The target was an orphan protein from Pseudomonadota.

Target sequence: MELLHYLNERFITKSVLLAQTKATPQVLQALQEKGLMPHCSYRIALNIQCDSFFGEHNEDQALEYYAKGYTAWFGCISALSDESDAYALFSLRYKNALEQLKDAGHVLHSPQLNDDLDAHIEQEWQHFLSGTYGLCTHSGLPEDIAAKELAILEINQLIGQETLQPTQLKQLESAVNLLDSVSALFAPHERQRSSRHRLVDEVRRKYNLPAQ

Starting minibinder: MSSSERKAKKLRTMTPKELLLEFLYLYSHVVFESPEEAKRAFREYLRENGFSEEEIREVFRALGFD

Computed backbone of the complex, before any changes:
Amino acid sequence: MELLHYLNERFITKSVLLAQTKATPQVLQALQEKGLMPHCSYRIALNIQCDSFFGEHNEDQALEYYAKGYTAWFGCISALSDESDAYALFSLRYKNALEQLKDAGHVLHSPQLNDDLDAHIEQEWQHFLSGTYGLCTHSGLPEDIAAKELAILEINQLIGQETLQPTQLKQLESAVNLLDSVSALFAPHERQRSSRHRLVDEVRRKYNLPAQ
Amino acid sequence: MSSSERKAKKLRTMTPKELLLEFLYLYSHVVFESPEEAKRAFREYLRENGFSEEEIREVFRALGFD
């Protein structure tokens, strides 16, 4: 299973993004330059050598791959009365996702998610815009970003302890399942170095946690 | 008071910008094909939550949508 199969299954190309949003390349580029729309997660340069009945043909293609959630993000920011409110929308969605996760039992006292939350969300916004969260989350959207960040902090806090009580093992299982649900699968060449391998696969193995 | 009634009461305390952001949060999974489609959906959202047509016009005017 090669890189392009993974990307075509789990991402959308720039061409598909533009078709689905009915945007021009110039509009997309302007939004990205203004820091309102994220960049692609992958740039692919293809050199194609074709041999057929009609002889040899060579061509080059350049592809950009975006998170599938970015079609919906584009629609949302296009509906704003003031485009500078894109960050306010991101922050609102991020905070609401954290509140829903706290209500579901994912309580964490980390400064990043409490007293320093506003500064933390600003850093998260920059990672969102860079395309990093498009690569490493399921959707690339604020809800998955918030859940991923919380799950990672929760897992690291628990595995940092020498022993876990039965209730802590259930908490760890829940956090690992959350991380699994909102993280990308990662490309084959990325998998071994990924947070999924380290914090989902290896943690499940070490603590004998059931897979989902 | 029902959950719907509490929600409607909360929405009436919001500014037009806050209402729009709340709408976009709640419909974040929806792919709008145009700003016009999003505005139609937002209008319907306000109606479903008990806003009168006059109130909706005032919200739209405040947002610069008309």

Every structure and every effect on binding described here came from computation, with nothing measured in an experiment.

## Variant 1: L24Y and F65L

With the starting minibinder as the template, L24Y and F65L sent computed binding sharply down. Binder L24, in helix 2, had rested against target C76, L80 and L89, and the loop residue F65 against target S81. The variant could not be placed reliably on the target. A bulky, polar tyrosine may fit that hydrophobic patch poorly, but either substitution could have been responsible.

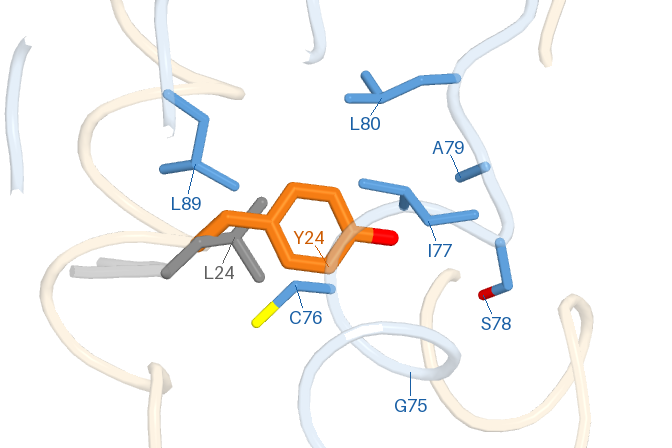
L24Y near target C76, L80 and L89, with the old side chain gray, the new one orange and target residues blue. Each close-up shows one of several predicted models, with close polar atoms joined by dashes; the text follows the consensus of the predictions, so the two can differ.

## Variant 2: L63T and F65S

The pair L63T and F65S scored below the template. Binder L63, in helix 4, and F65 had both leaned on target S81, and neither smaller, polar replacement kept a steady contact. This end of the binder probably needed nonpolar bulk to reach the target.

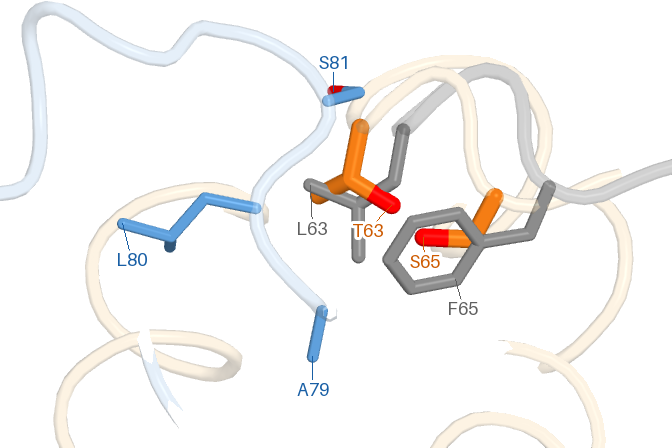
L63T and F65S beside target A79, L80 and S81.

## Variant 3: K7Y and V31I

With K7Y and V31I, the binder was predicted to bind better, and it became the template. Position 7, in helix 1, made no lasting target contact with either side chain. Loop residue I31 sat against target T71 and A72, as valine had. Its extra carbon may have filled that spot more fully, although the two substitutions were not tested separately.

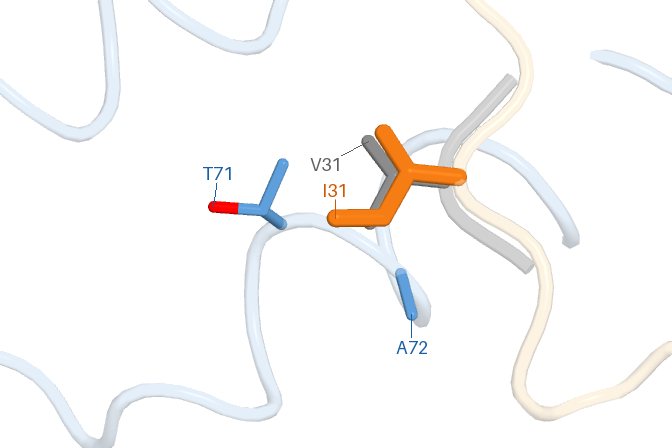
V31I next to target T71 and A72.

## Variant 4: E22P and S28A

Combining E22P with S28A made the modelled interaction much weaker. Binder E22 had only grazed target L92, while S28 had lain against target R93, and now no dependable binding arrangement emerged. Proline lacks the backbone hydrogen that a helix uses for bonding, so disruption of helix 2 was a plausible cause.

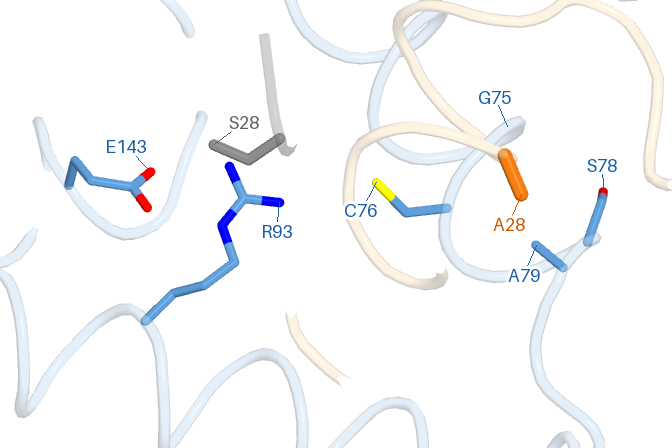
S28A laid onto the template's pose, near target C76, R93 and E143.

## Variant 5: K10L and I31V

The variant carrying K10L and I31V was far inferior by the score, and its position on the target was uncertain. Binder K10, in helix 1, had made no steady contact, whereas I31 had touched target T71 and A72. Valine had made those same contacts in the starting design, so the contacts did not explain so large a drop.

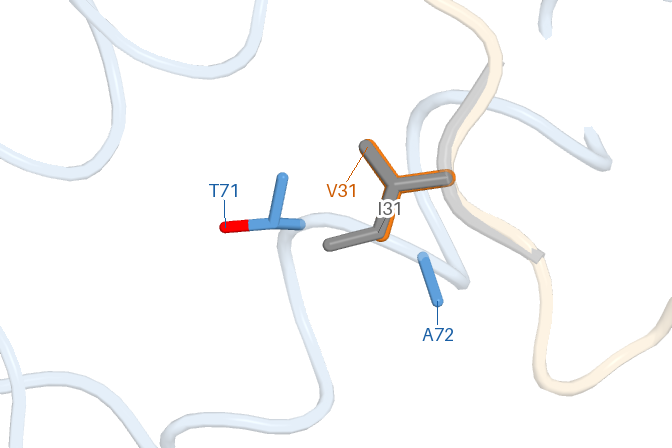
I31V superimposed on the template's pose, beside target T71 and A72.

## Variant 6: L24I and S28A

Computed binding fell steeply with L24I and S28A. No trustworthy complex remained to show whether binder position 24 still reached target C76, L80 and L89, or position 28 target R93. Isoleucine matches leucine in size but branches closer to the backbone, so shape may have mattered. Alanine at 28 remained an equally possible cause.

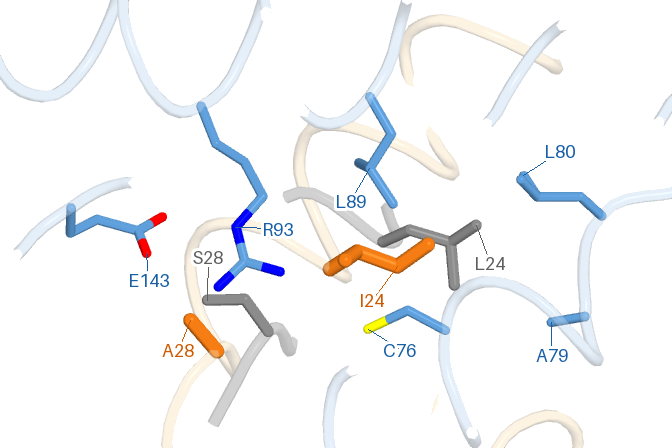
L24I and S28A among target C76, L80, L89 and R93.

## Variant 7: E37D and K39R

Two charge-preserving substitutions in helix 3, E37D and K39R, scored above the template and were carried forward. Neither position held a steady target contact before or after, and binder E33 actually lost its salt bridge to target K22. The contacts offered no explanation for this gain.

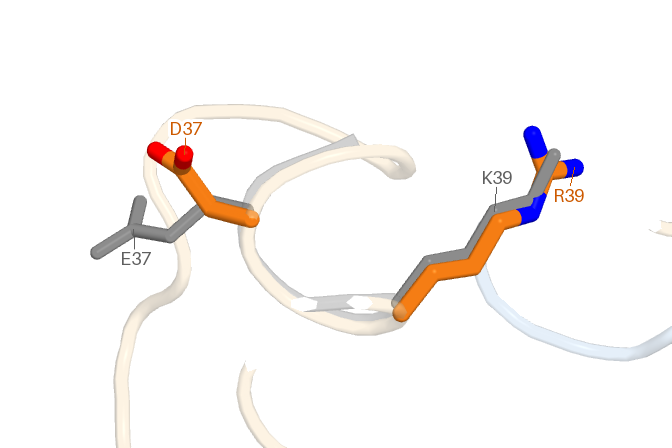
E37D and K39R, with no target residue close enough to be drawn.

## Variant 8: R12Q and F65L

Next came R12Q with F65L, a variant predicted to bind far worse than the new template. Binder R12, in helix 1, had no regular partner on the target, while F65 had met target S81. Both variants containing F65L lacked a reliable placement, which hinted that the aromatic ring mattered, though each also carried another substitution.

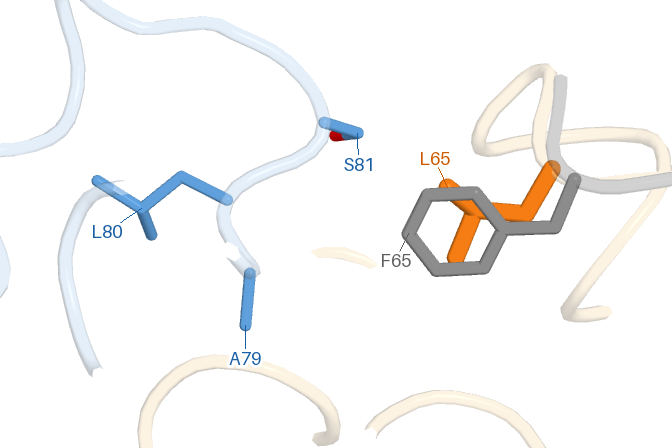
F65L alongside target A79, L80 and S81.

## Variant 9: K17A and S28T

K17A together with S28T scored far below the template and left the binding geometry unresolved. Binder K17, in helix 2, had formed a salt bridge with target D85, which alanine cannot do. Threonine also added a methyl group where serine had met target R93. Lost charge, crowding or both could have accounted for the result.

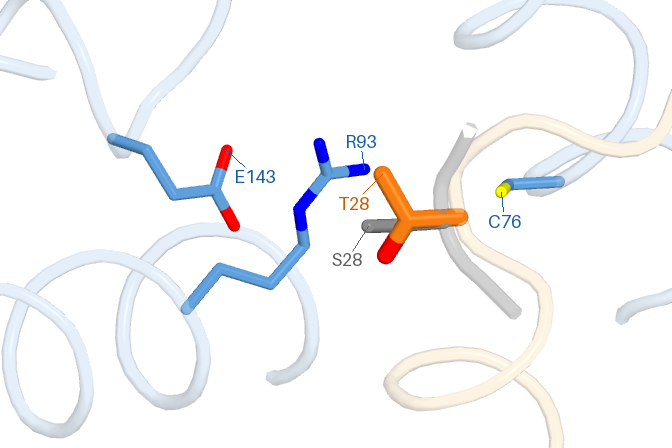
S28T near target C76, R93 and E143.

## Variant 10: K9D and E22A

The modelled interaction weakened greatly with K9D and E22A. Binder position 9 had no steady contact in either form, and A22 lost only a faint touch on target L92. That seemed too little to explain the drop. Aspartate reversed a charge and is a poor helix former, so an effect on helix 1 was possible.

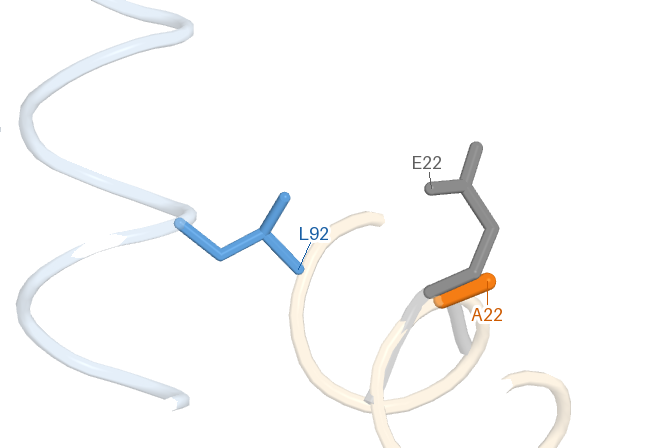
E22A beside target L92.

## Variant 11: A38F

On its own, A38F drove computed binding far down. Binder A38, in helix 3, had just brushed target A79, and with phenylalanine there was no convincing docked arrangement. The likely reading was that the ring had no room: a light contact need not mean an empty pocket.

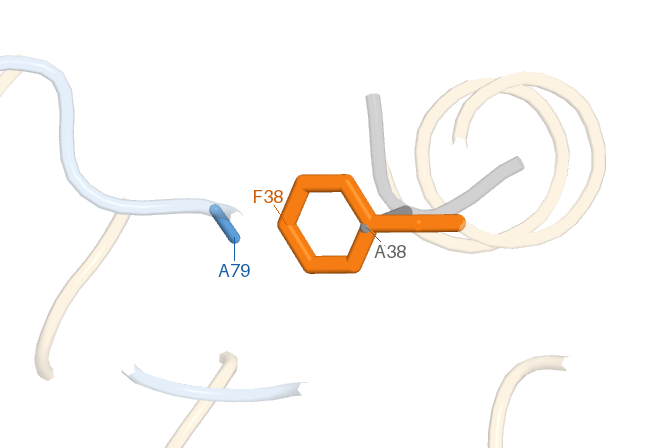
A38F next to target A79.

## Variant 12: H29P and E58K

H29P and E58K gave a binder that was greatly inferior by the score. Proline lost the slight contact that binder H29 had with target L141, and position 58, in helix 4, had no steady contact either way. Binder L20 gained a contact with target S81, which did not compensate. Proline may have distorted the loop, or the charge reversal may have unsettled helix 4.

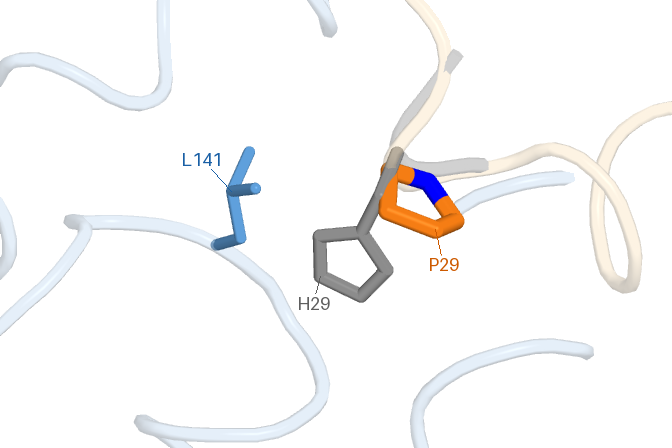
H29P near target L141.

## Variant 13: K17Q and L21N

Introducing K17Q and L21N left the binder predicted to bind much worse, with no well-defined complex. Glutamine could not supply the positive charge that had paired with target D85, and asparagine put a polar amide where leucine had covered target L89. Both plausibly weakened the hold of helix 2.

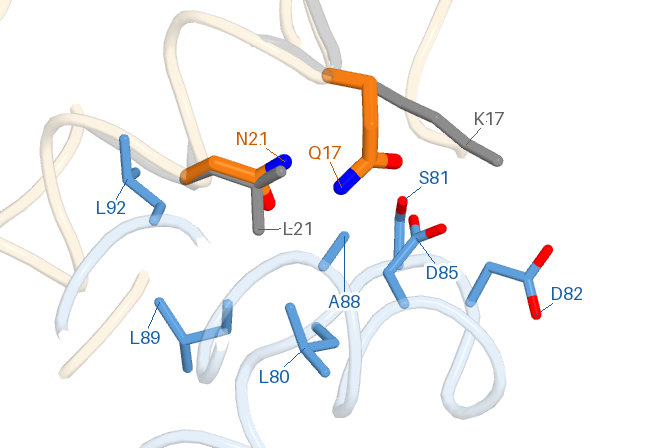
K17Q and L21N overlaid on the template's pose, with target D85, A88, L89 and L92.

## Variant 14: K17H

The single substitution K17H scored below the template. Histidine made a hydrogen bond to target D85, replacing the lysine's packing and salt bridge. Because this variant isolated binder position 17, it gave the clearest suggestion that a long, positively charged side chain suited that aspartate better than a shorter, mostly neutral one.

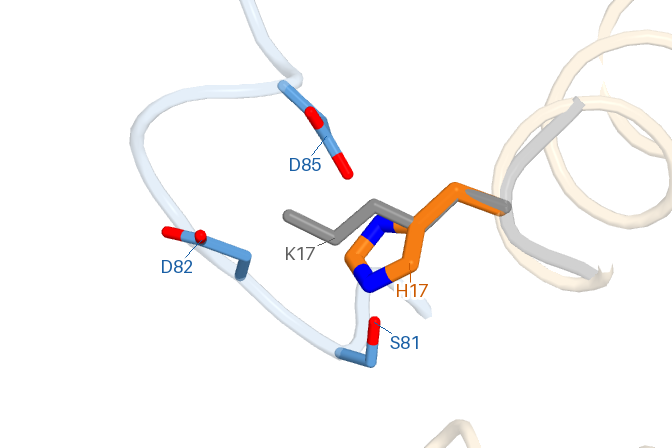
K17H with target S81, D82 and D85.

## Variant 15: S28G

With S28G alone, the modelled interaction got stronger, and the substitution was kept. Serine had rested on target R93, whereas glycine lightly touched target A72, C76, R93 and L141. Next door, binder H29 now packed against target L141. Removing the side chain, or freeing the backbone, may have let the loop settle closer. That reading fitted the losses with alanine and threonine here, although neither was tested alone.

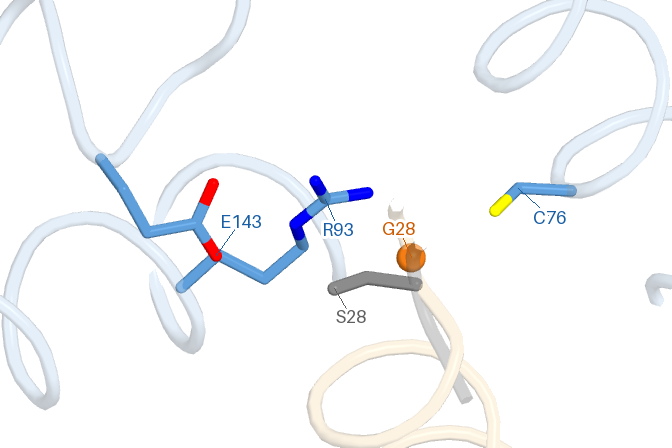
S28G beside target C76, R93 and E143.

## Variant 16: K17E and Y25F

Against the template carrying G28, K17E and Y25F brought computed binding down by a wide margin. Binder E17 lost contact with target D85, as one would expect of two negative charges. F25, in helix 2, still lay against target R93 and N96, but had no hydroxyl for the hydrogen bond to target Q100. Two polar links vanished together, so their shares could not be separated.

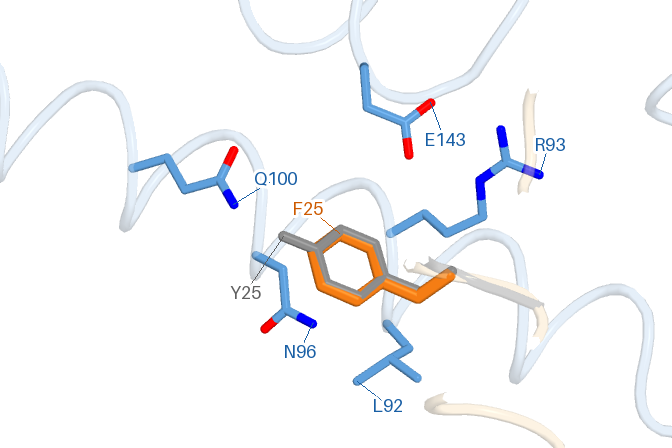
Y25F among target R93, N96 and Q100.

## The best design and what the target favored

Variant 15 was the best overall. It carried K7Y, S28G, V31I, E37D and K39R, scored far above the starting design, and had a confidently predicted interface.

Final sequence: MSSSERYAKKLRTMTPKELLLEFLYLYGHVIFESPEDARRAFREYLRENGFSEEEIREVFRALGFD

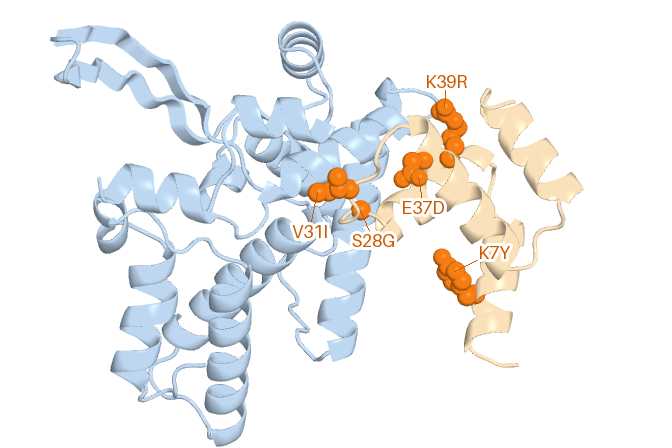
The whole final complex, with the target pale blue, the binder pale orange and side chains that differ from the start as orange spheres.

Binder helix 2 carried much of the interface. There the predictions favored a positive charge at K17 opposite target D85. They were also consistent with keeping a leucine face: L20 on target L80, L21 on target L89, and L24 across target C76, A79, L80 and L89. Binder Y25 supplied both a ring for target R93 and N96 and a hydroxyl for target Q100.

In the following loop, the predictions favored glycine at 28, with H29 against target L141 and probably isoleucine at 31 against target T71 and A72. Binder E33 reached target K22 through a backbone hydrogen bond. Near the binder's C terminus, the large hydrophobic L63 and F65 were preferred over a small polar pair at target S81.

The clearest things to avoid, by the predictions, were an aromatic ring at binder position 38 and giving up the salt bridge at 17. Paired substitutions also argued, less directly, against proline at 22 or 29, a polar residue at 21, a reshaped side chain at 24 or 65, and removal of the hydroxyl at 25.